# Tuning a Helical Minibinder Against YciF

A tyrosine near the end of a helix marks the site considered here on YciF, a protein from an unclassified Neochlamydia. Around it lie aliphatic side chains, glutamates and a short acidic loop. All structures and binding effects below are computed rather than measured, and may be mistaken.

Target sequence, possibly a single domain: MKLTSMEDLLVYELQDLLSGEMQMVEALPLMQKAASHPELKAAFEKHLQETKQQVKRLEIALSYLDAEVSHTTVCKAMKGMIAEGEEIIKIHAPDDLKDAGLIGAAQKIEHYEIAGYGTAKAHAAWLSLDEVVNLLDETLQEEASTDKKLTKLAEGSMFTSGINKQASK

Starting binder: RERTPADRARYREMARKLHYGTATDEDLERFLRETEGDPNVPRLQRRLAAETLEAQRRARAAQ

Structure prediction before any mutation:
Amino acid sequence: MKLTSMEDLLVYELQDLLSGEMQMVEALPLMQKAASHPELKAAFEKHLQETKQQVKRLEIALSYLDAEVSHTTVCKAMKGMIAEGEEIIKIHAPDDLKDAGLIGAAQKIEHYEIAGYGTAKAHAAWLSLDEVVNLLDETLQEEASTDKKLTKLAEGSMFTSGINKQASK
Amino acid sequence: RERTPADRARYREMARKLHYGTATDEDLERFLRETEGDPNVPRLQRRLAAETLEAQRRARAAQ
């Protein structure tokens, strides 16, 4: 791969982000099914719907740049993080402990995406591509909101009650 | 043939309509008709236009 401009770098970043979001569309239903706590299940379902819109925003962003979807791009970082989440799904553990693991796996992905969208947004801003900046910012706000919700679930009664009970045995 | 400045302006305008949800059925139909068979037209944008048109038709039929 050869990058010769900031625009080339932005297209590459958007194609990589799109690969990651498409992988998440496939992974989120599995995480939702594996989760036990109703609020965690609801968080995964809501984020699935957001992720589908994030795919569309990335496609629109690429179209602003006269670019195409890359059918050969696979985001390696997302693939690895999803594989770690799949190991949590398969683990034999009490429901509360598995939910804690699922939250951790999901938060790693959210922070990766926050970094990726933040980087791409800064590059789009440097290129004065205001419509692309706005599209990426919409997704950034959704990712940040999801991260805060997952932190609440982890620190709240679900995580505290589960871990405290398991630690007493 | 290469994309002219007029071509790029047209593609950007369609991207804006897709972005903000302001593309009418007529906008999408005209875009698809005028770009049919042109190898210089962005394939992604034609797909997005076609998908948007189908979604709008389904939503109207469900009303």
């Amino acid at each position: 791969m050869k990058l010769t401009s900031m625009e080339d770098l932005l297209v590459y970043e958007l194609q990589d982000l799109l690969s990651g979001e498409m992988q998440m569309v496939e992974a989120l239903p599995l995480m939702q099914k594996a989760a036990s706590h109703p609020e965690l299940k609801a968080a995964f379902e809501k984020h699935l719907q957001e992720t589908k819109q994030q795919v569309k925003r990335l496609e629109i962003a690429l179209s602003y740049l006269d670019a195409e979807v890359s059918h050969t791009t696979v985001c390696k970082a997302m693939k690895g993080m999803i594989a770690e989440g799949e190991e949590i799904i398969k683990i034999h553990a009490p429901d509360d402990l598995k939910d804690a693991g699922l939250i951790g796996a999901a938060q790693k992905i959210e922070h990766y995406e926050i970094a990726g969208y933040g980087t791409a947004k800064a590059h789009a801003a440097w290129l004065s591509l205001d419509e692309v900046v706005n599209l990426l910012d919409e997704t950034l706000q959704e990712e940040a909101s999801t991260d805060k919700k997952l932190t609440k679930l982890a620190e709240g009664s679900m995580f505290t009650s589960g871990i405290n009970k398991q630690a007493s045995k | 043939r290469e994309r002219t400045p007029a071509d790029r302006a047209r593609y950007r305008e369609m991207a804006r309509k897709l972005h903000y949800g302001t593309a009418t059925d007529e906008d999408l139909e005209r875009f698809l008709r005028e770009t049919e068979g042109d190898p210089n037209v962005p394939r992604l944008q034609r797909r997005l236009a076609a998908e948007t048109l189908e979604a709008q038709r389904r939503a109207r039929a469900a009303q």

The binder's first helix lays Arg12, Ala15, Arg16 and His19 against the target's Tyr64, with both arginines forming salt bridges to target Glu131. From the third helix, Leu44 nestles among the target's Glu59, Leu62, Glu68 and Val69, while Arg47 and Leu48 meet target Glu59. Each mutant is made from, and compared with, the working design, the best so far. All changes are in the binder.

## Ala15Val and Glu54Ala

Ala15Val with Glu54Ala is predicted to be very damaging. The first-helix Ala15 rests on target Tyr64, while the third-helix Glu54 has no lasting contact. Valine adds branched bulk at the interface, but the mutant cannot be placed reliably, leaving the cause open.

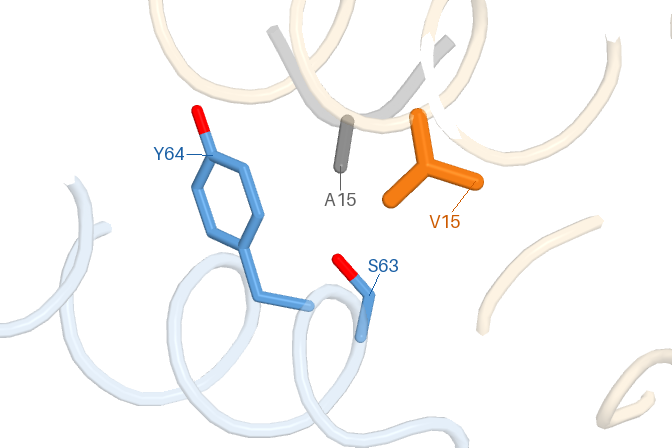
Ala15Val overlaid on the earlier pose near target Ser63 and Tyr64, with the old side chain gray, the new one orange and target residues blue. Throughout, dashed lines are the polar contacts of just the one model drawn; the text follows the consensus of the predictions, so the two can differ.

## Tyr11Trp and Arg47Tyr

Combining Tyr11Trp and Arg47Tyr brings a large predicted loss. Tyr11, in the first helix, only grazes target Asp66, whereas Arg47 pairs with target Glu59. A neutral tyrosine cannot form that salt bridge, which may help explain why no dependable complex emerges.

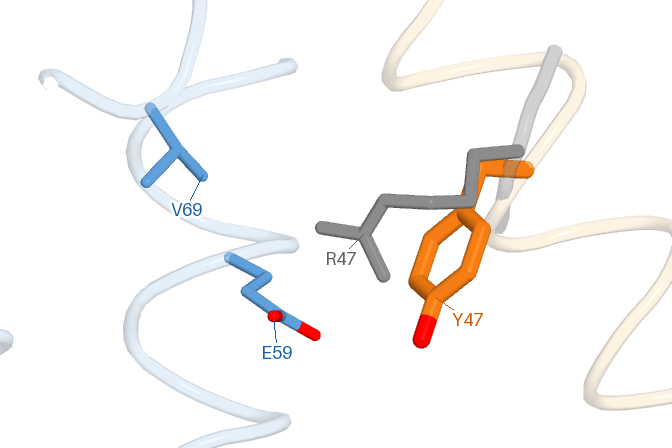
Arg47Tyr beside target Glu59 and Val69.

## Ala15Val and Arg58Ala

The mutant with Ala15Val and Arg58Ala ranks far lower. Its placement is uncertain, although the third-helix Arg58 has no regular target contact to lose. Valine beside target Tyr64 is again accompanied by a second change, so their effects cannot be separated.

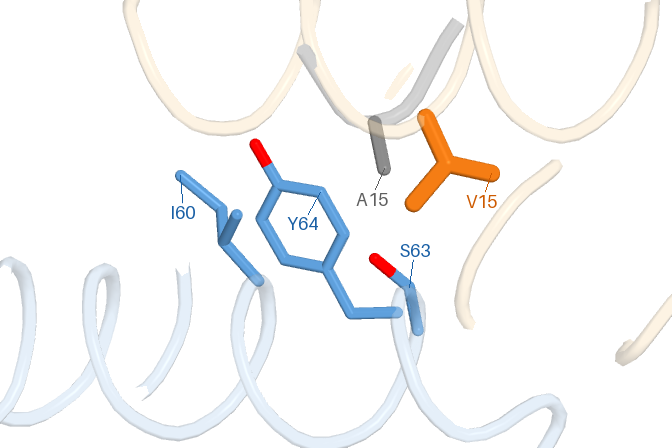
Ala15Val overlaid on the earlier pose near target Ile60, Ser63 and Tyr64.

## Tyr11Met and Leu44Asp

With Tyr11Met and Leu44Asp, the binder is much less likely to bind, by the model. No convincing pose remains. Tyr11 is peripheral, but Leu44 covers the target's Leu62 and Val69. Aspartate would put a negative charge on this greasy patch, between two target glutamates, a plausible source of the loss.

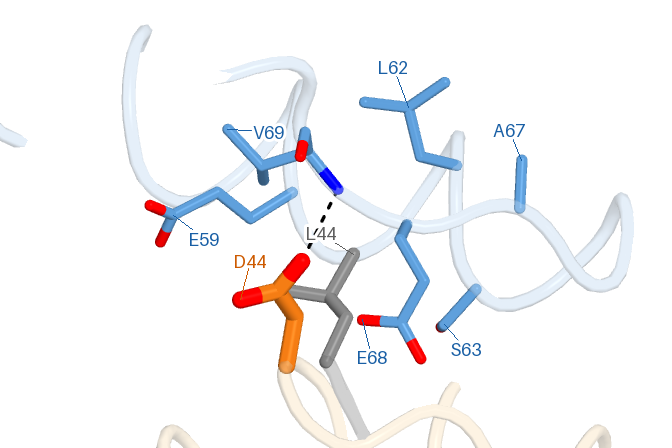
Leu44Asp among target Glu59, Leu62, Ser63, Ala67, Glu68 and Val69.

## Ala15Val, Asp27Gln and Gln45Leu

Together, Ala15Val, Asp27Gln and Gln45Leu yield a large predicted gain, and this mutant becomes the working design. Val15 keeps alanine's contact with target Tyr64 and also reaches target Glu131. The third-helix Leu45 sits against target Ser63, which glutamine only brushed. Position 27, in the second helix, stays clear of the target but sheds a negative charge.

The binder shifts, bringing Arg8 and Tyr11 onto target Tyr64 and giving up backbone hydrogen bonds to target Glu68. Added nonpolar packing may help, but valine also appears in two much poorer mutants, so the credit belongs to the combination.

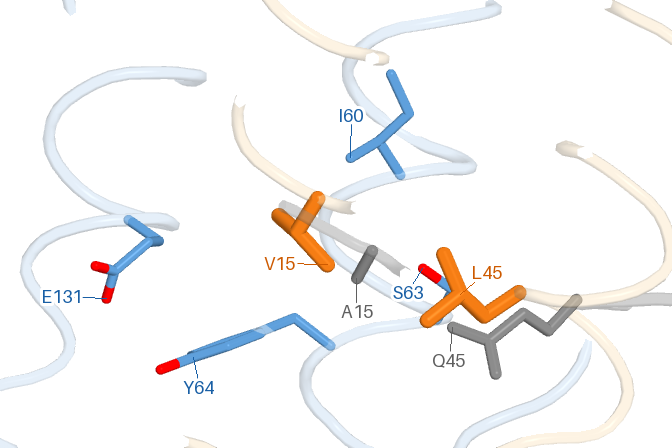
Ala15Val and Gln45Leu with target Ile60, Ser63, Tyr64 and Glu131.

## Arg3Met, His19Asn and Leu45Thr

Arg3Met, His19Asn and Leu45Thr make the modelled interaction much weaker, with no trustworthy pose. In the working design, Arg3, in a loop, forms a salt bridge with target Asp66; His19 touches target Leu135 and hydrogen-bonds to target Glu138; and Leu45 meets target Ser63. Methionine lacks the charge, and asparagine and threonine offer less surface, so any of the three could contribute.

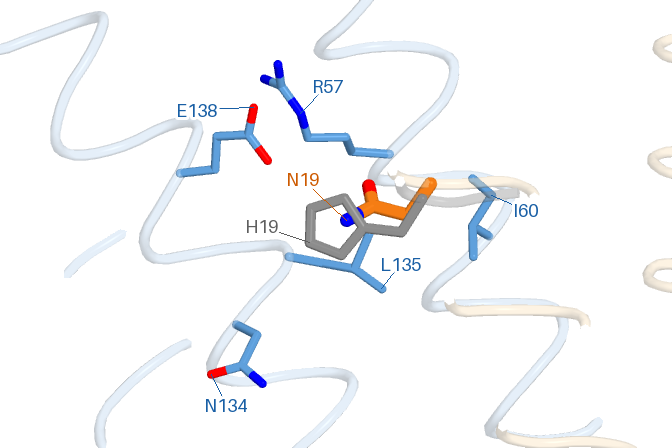
His19Asn overlaid on the earlier pose near target Arg57, Asn134, Leu135 and Glu138.

## Asp7Glu and Tyr11Phe

Asp7Glu with Tyr11Phe is predicted to be advantageous, and both changes are kept. Neither acid at position 7, in the first helix, engages the target. Phe11, lacking tyrosine's hydroxyl, leaves target Tyr64 and just skims target Asp66.

The pose moves again. Arg3 loses its salt bridge, but Arg12 hydrogen-bonds to the backbone of target Tyr64, Arg16 settles against that tyrosine, and Val15 meets target Ser63. The benefit may come from this reseating of the first helix.

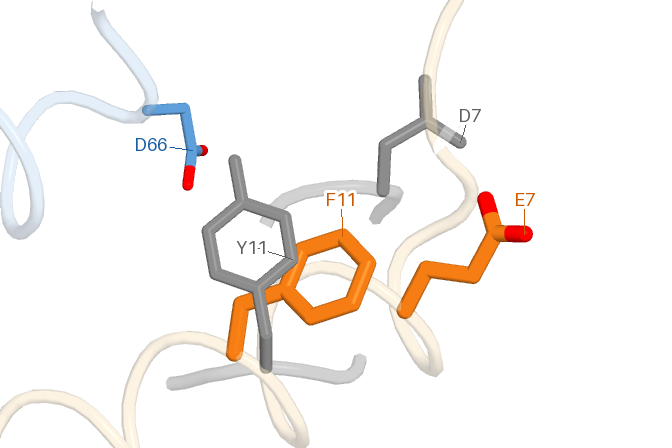
Tyr11Phe and Asp7Glu near target Asp66, with the old binder overlaid on the new pose.

## Glu13Arg and Ala49Val

The Glu13Arg and Ala49Val mutant ranks higher and becomes the working design. Neither position, in the first and third helices respectively, holds a target contact before or after. Elsewhere, Pro42 gains contact with target Asp66, and His19 leaves target Glu131. These small differences do not explain the result, though swapping an acid for a base could suit such an acidic site.

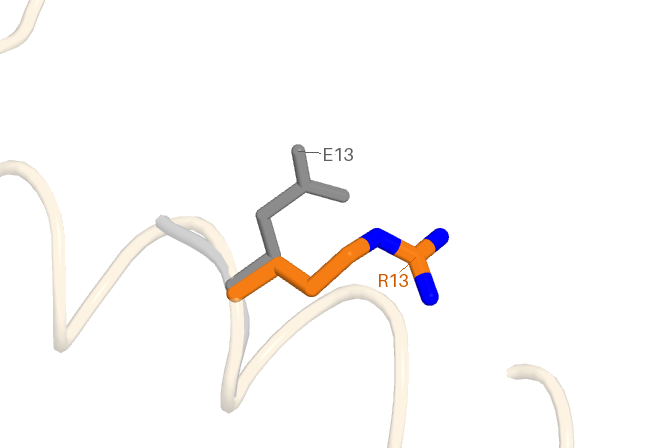
Glu13Arg, with no target residue close enough to be drawn.

## Leu44Val and Arg47His

For Leu44Val with Arg47His, the predicted loss is large. The shorter valine retains the target's Glu59 and Val69, and the backbone hydrogen bond to its Glu68, but no longer reaches its Leu62. Histidine, shorter than arginine and mostly neutral, gives up the salt bridge to target Glu59. Both changes probably loosen the third helix's hold.

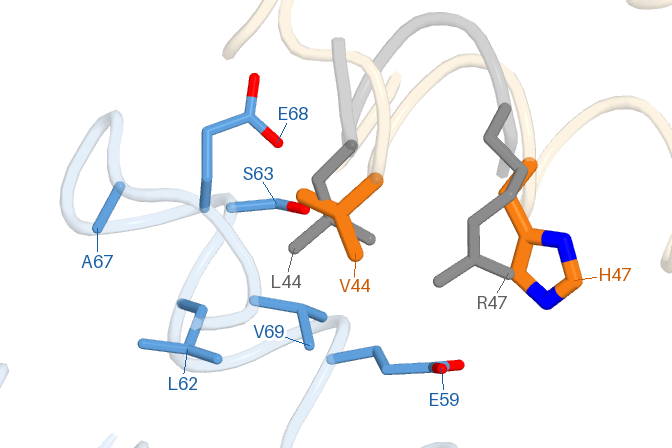
Leu44Val and Arg47His facing target Glu59, Leu62, Glu68 and Val69.

## Arg8His, Arg12His and His19Ile

Arg8His, Arg12His and His19Ile are predicted to be highly damaging as a set. Position 8 trades a glancing contact with target Asp66 for one with target Glu131. His12 loses arginine's packing and hydrogen bond at target Tyr64. Ile19 cannot make histidine's side-chain hydrogen bond to that tyrosine and, as the binder shifts, lies against the target's Gln53, Arg57 and Ile60. Val15 also leaves the tyrosine, suggesting that new contacts elsewhere cannot replace this cluster.

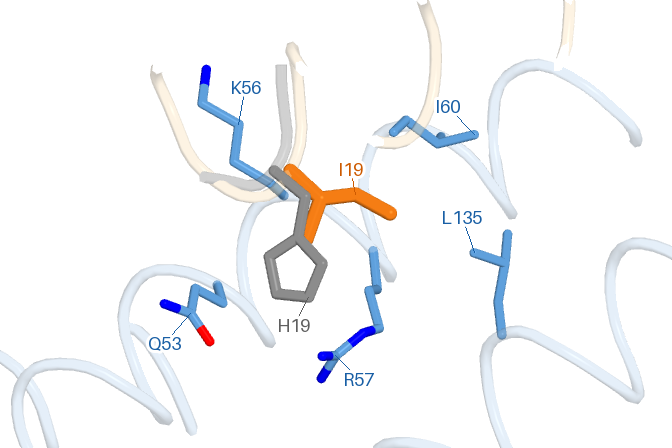
His19Ile near target Gln53, Arg57, Ile60 and Leu135, with the old binder overlaid on the new pose.

## His19Phe and Leu44Ile

His19Phe plus Leu44Ile leaves the binder far less likely to bind, by the model, and its position is unresolved. Phenylalanine keeps a ring but cannot hydrogen-bond to target Tyr64. Isoleucine matches leucine's size but branches closer to the backbone, and may fit less well over target Leu62 and Val69.

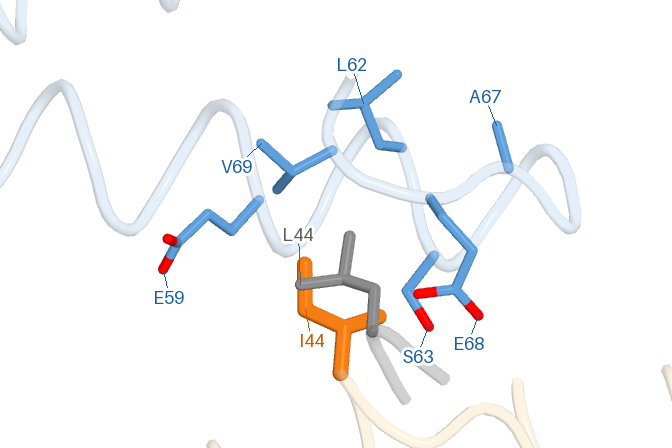
Leu44Ile among target Glu59, Leu62, Glu68 and Val69.

## Phe11Val, Leu18Val and Leu44Met

The mutant carrying Phe11Val, Leu18Val and Leu44Met ranks much lower. Val11 still grazes target Asp66, the first-helix Val18 meets target Ile60 more fully than leucine does, and Met44 keeps all of leucine's partners. The contacts do not account for the loss. One possibility is that valine, a relatively poor helix former, unsettles the first helix at these positions.

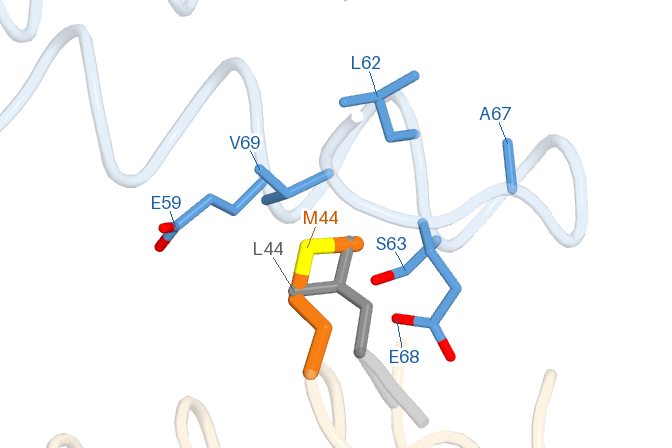
Leu44Met among target Glu59, Leu62, Glu68 and Val69.

## Phe11Tyr and Leu44Arg

With Phe11Tyr and Leu44Arg, the modelled interaction gets far weaker, and no credible arrangement is found. The first change restores the original tyrosine at the edge of the site. Arginine might seem suited to the target's Glu59 and Glu68, but its long, charged side chain is probably a poor substitute for leucine against target Leu62 and Val69.

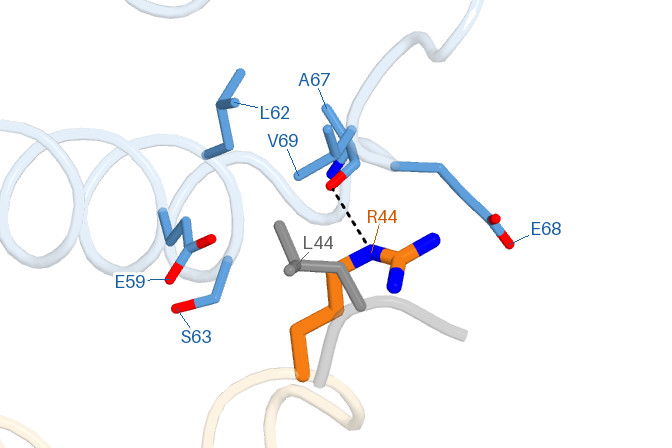
Leu44Arg among target Glu59, Leu62, Glu68 and Val69.

## Arg8Glu and Leu48Arg

A large predicted loss follows Arg8Glu and Leu48Arg. Glu8 would bring a like charge near target Asp66, which Arg8 lightly touches. Arg48 replaces a leucine lying against target Glu59 and could in principle pair with that acid, but the model offers no firm pose to support this.

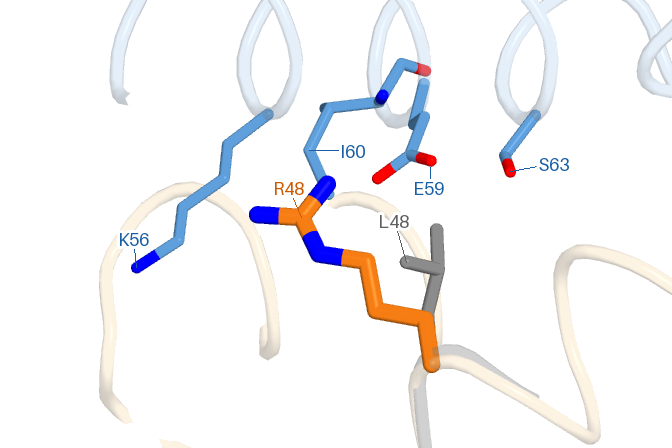
Leu48Arg overlaid on the earlier pose near target Lys56, Glu59, Ile60 and Ser63.

## Leu18Asp and Leu48Met

Leu18Asp with Leu48Met is predicted to be severely damaging. Met48 extends leucine's contact with target Glu59 to the target's Ile60 and Ser63. Asp18, however, loses a faint contact with target Ile60, and both Arg12 and His19 stop packing against target Tyr64. Replacing a nonpolar residue with an acid may disturb the first helix more than the broader methionine contact can repay.

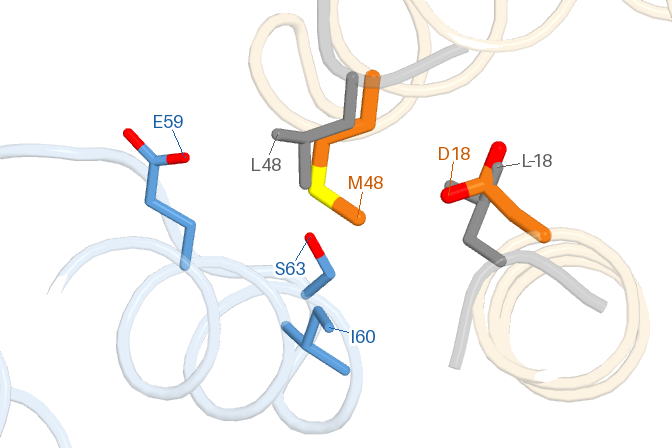
Leu48Met and Leu18Asp with target Glu59, Ile60 and Ser63.

## Arg8Asn, Arg12Pro and Leu44Val

Arg8Asn, Arg12Pro and Leu44Val together rank far below the working design, and the complex is poorly defined. Asn8 removes a positive charge near target Asp66. Proline removes the arginine that grips target Tyr64 and, lacking a backbone NH, is likely to distort the first helix. Valine again shortens the side chain facing target Leu62.

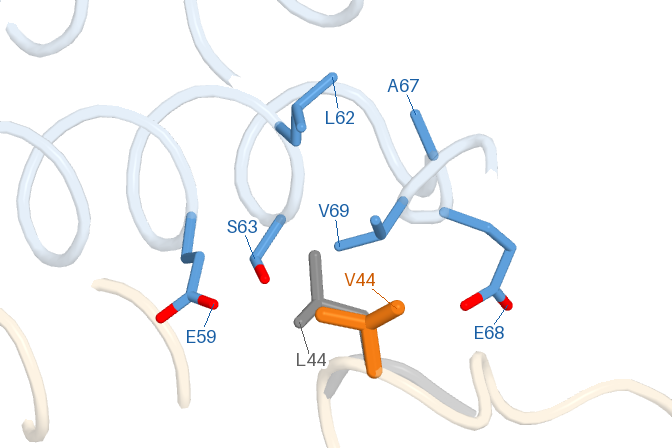
Leu44Val overlaid on the earlier pose near target Glu59, Leu62, Glu68 and Val69.

## Leu18Lys, Leu45Met and Leu48Ala

After Leu18Lys, Leu45Met and Leu48Ala, binding is much less likely, by the model. Leu18 and Leu45 make only light contact with the target's Ile60 and Ser63, respectively, while Leu48 leans on its Glu59. Adding charge at 18 and trimming 48 to a methyl group plausibly erodes the nonpolar face, though there is no reliable pose to inspect.

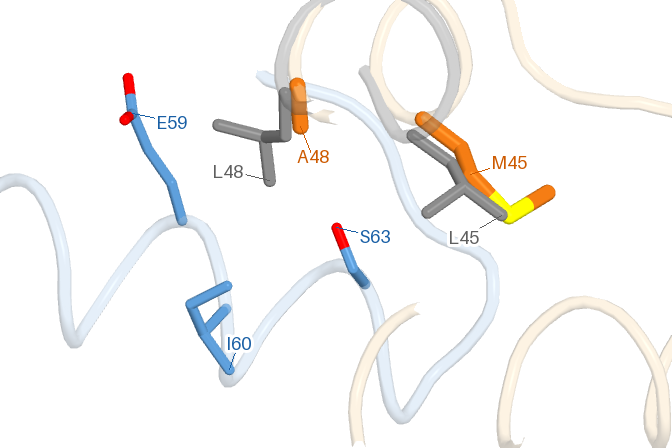
Leu48Ala and Leu45Met overlaid on the earlier pose near target Glu59, Ile60 and Ser63.

## Arg43Lys and Leu44Phe

Arg43Lys and Leu44Phe produce a steep predicted loss, without a settled pose. The third-helix Arg43 makes a backbone hydrogen bond to target Glu68, and lysine keeps both the backbone and the charge. Suspicion therefore leans toward phenylalanine, whose rigid ring may crowd the space beside target Leu62 and Val69.

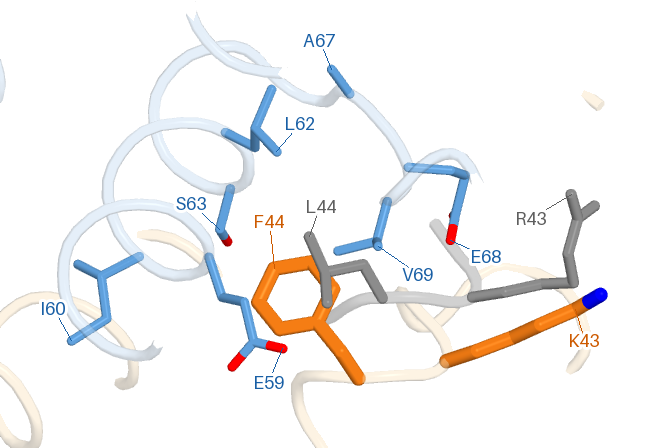
Arg43Lys and Leu44Phe near target Glu59, Leu62, Glu68 and Val69.

## The resulting design

The best design overall carries Asp7Glu, Tyr11Phe, Glu13Arg, Ala15Val, Asp27Gln, Gln45Leu and Ala49Val. It ranks far above the starting binder, and its interface is predicted with confidence.

Final sequence: RERTPAERARFRRMVRKLHYGTATDEQLERFLRETEGDPNVPRLLRRLVAETLEAQRRARAAQ

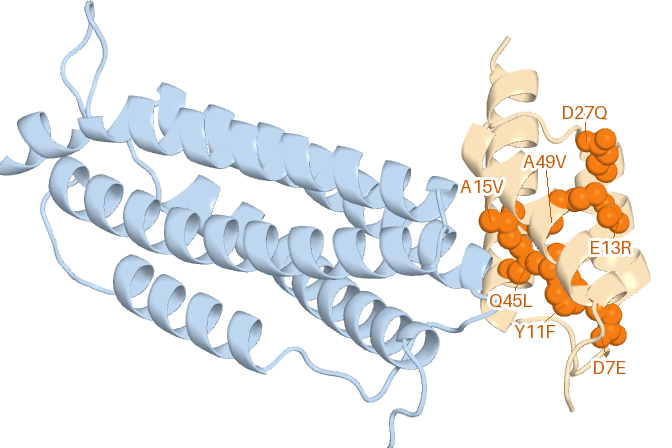
The final complex, with the target pale blue, the binder pale orange and side chains that differ from the start as orange spheres.

## What this target asks of a binder

The predictions favor a first helix that surrounds target Tyr64. Arg12 packs against it and hydrogen-bonds to its backbone, a small nonpolar Val15 sits alongside, Arg16 covers it while pairing with target Glu131, and His19 supplies both a ring and a hydrogen bond.

On the third helix, they favor leucine at 44, over target Leu62 and Val69, with the backbone hydrogen bonds of positions 43 and 44 to target Glu68 in place. Arg47 and Leu48 meet target Glu59 with positive charge and nonpolar surface. Leucines at 18 and 45 and a more positive overall charge also accompany the best result.

The predictions disfavor charge at 18, 44 or 48, removal of the arginines at 12 and 47, and replacement of His19. Every mutant altering Leu44 ranks far lower, even with similar nonpolar side chains. Since each mutant combines several changes, these preferences are inferences, and they are strongest where the same pattern recurs.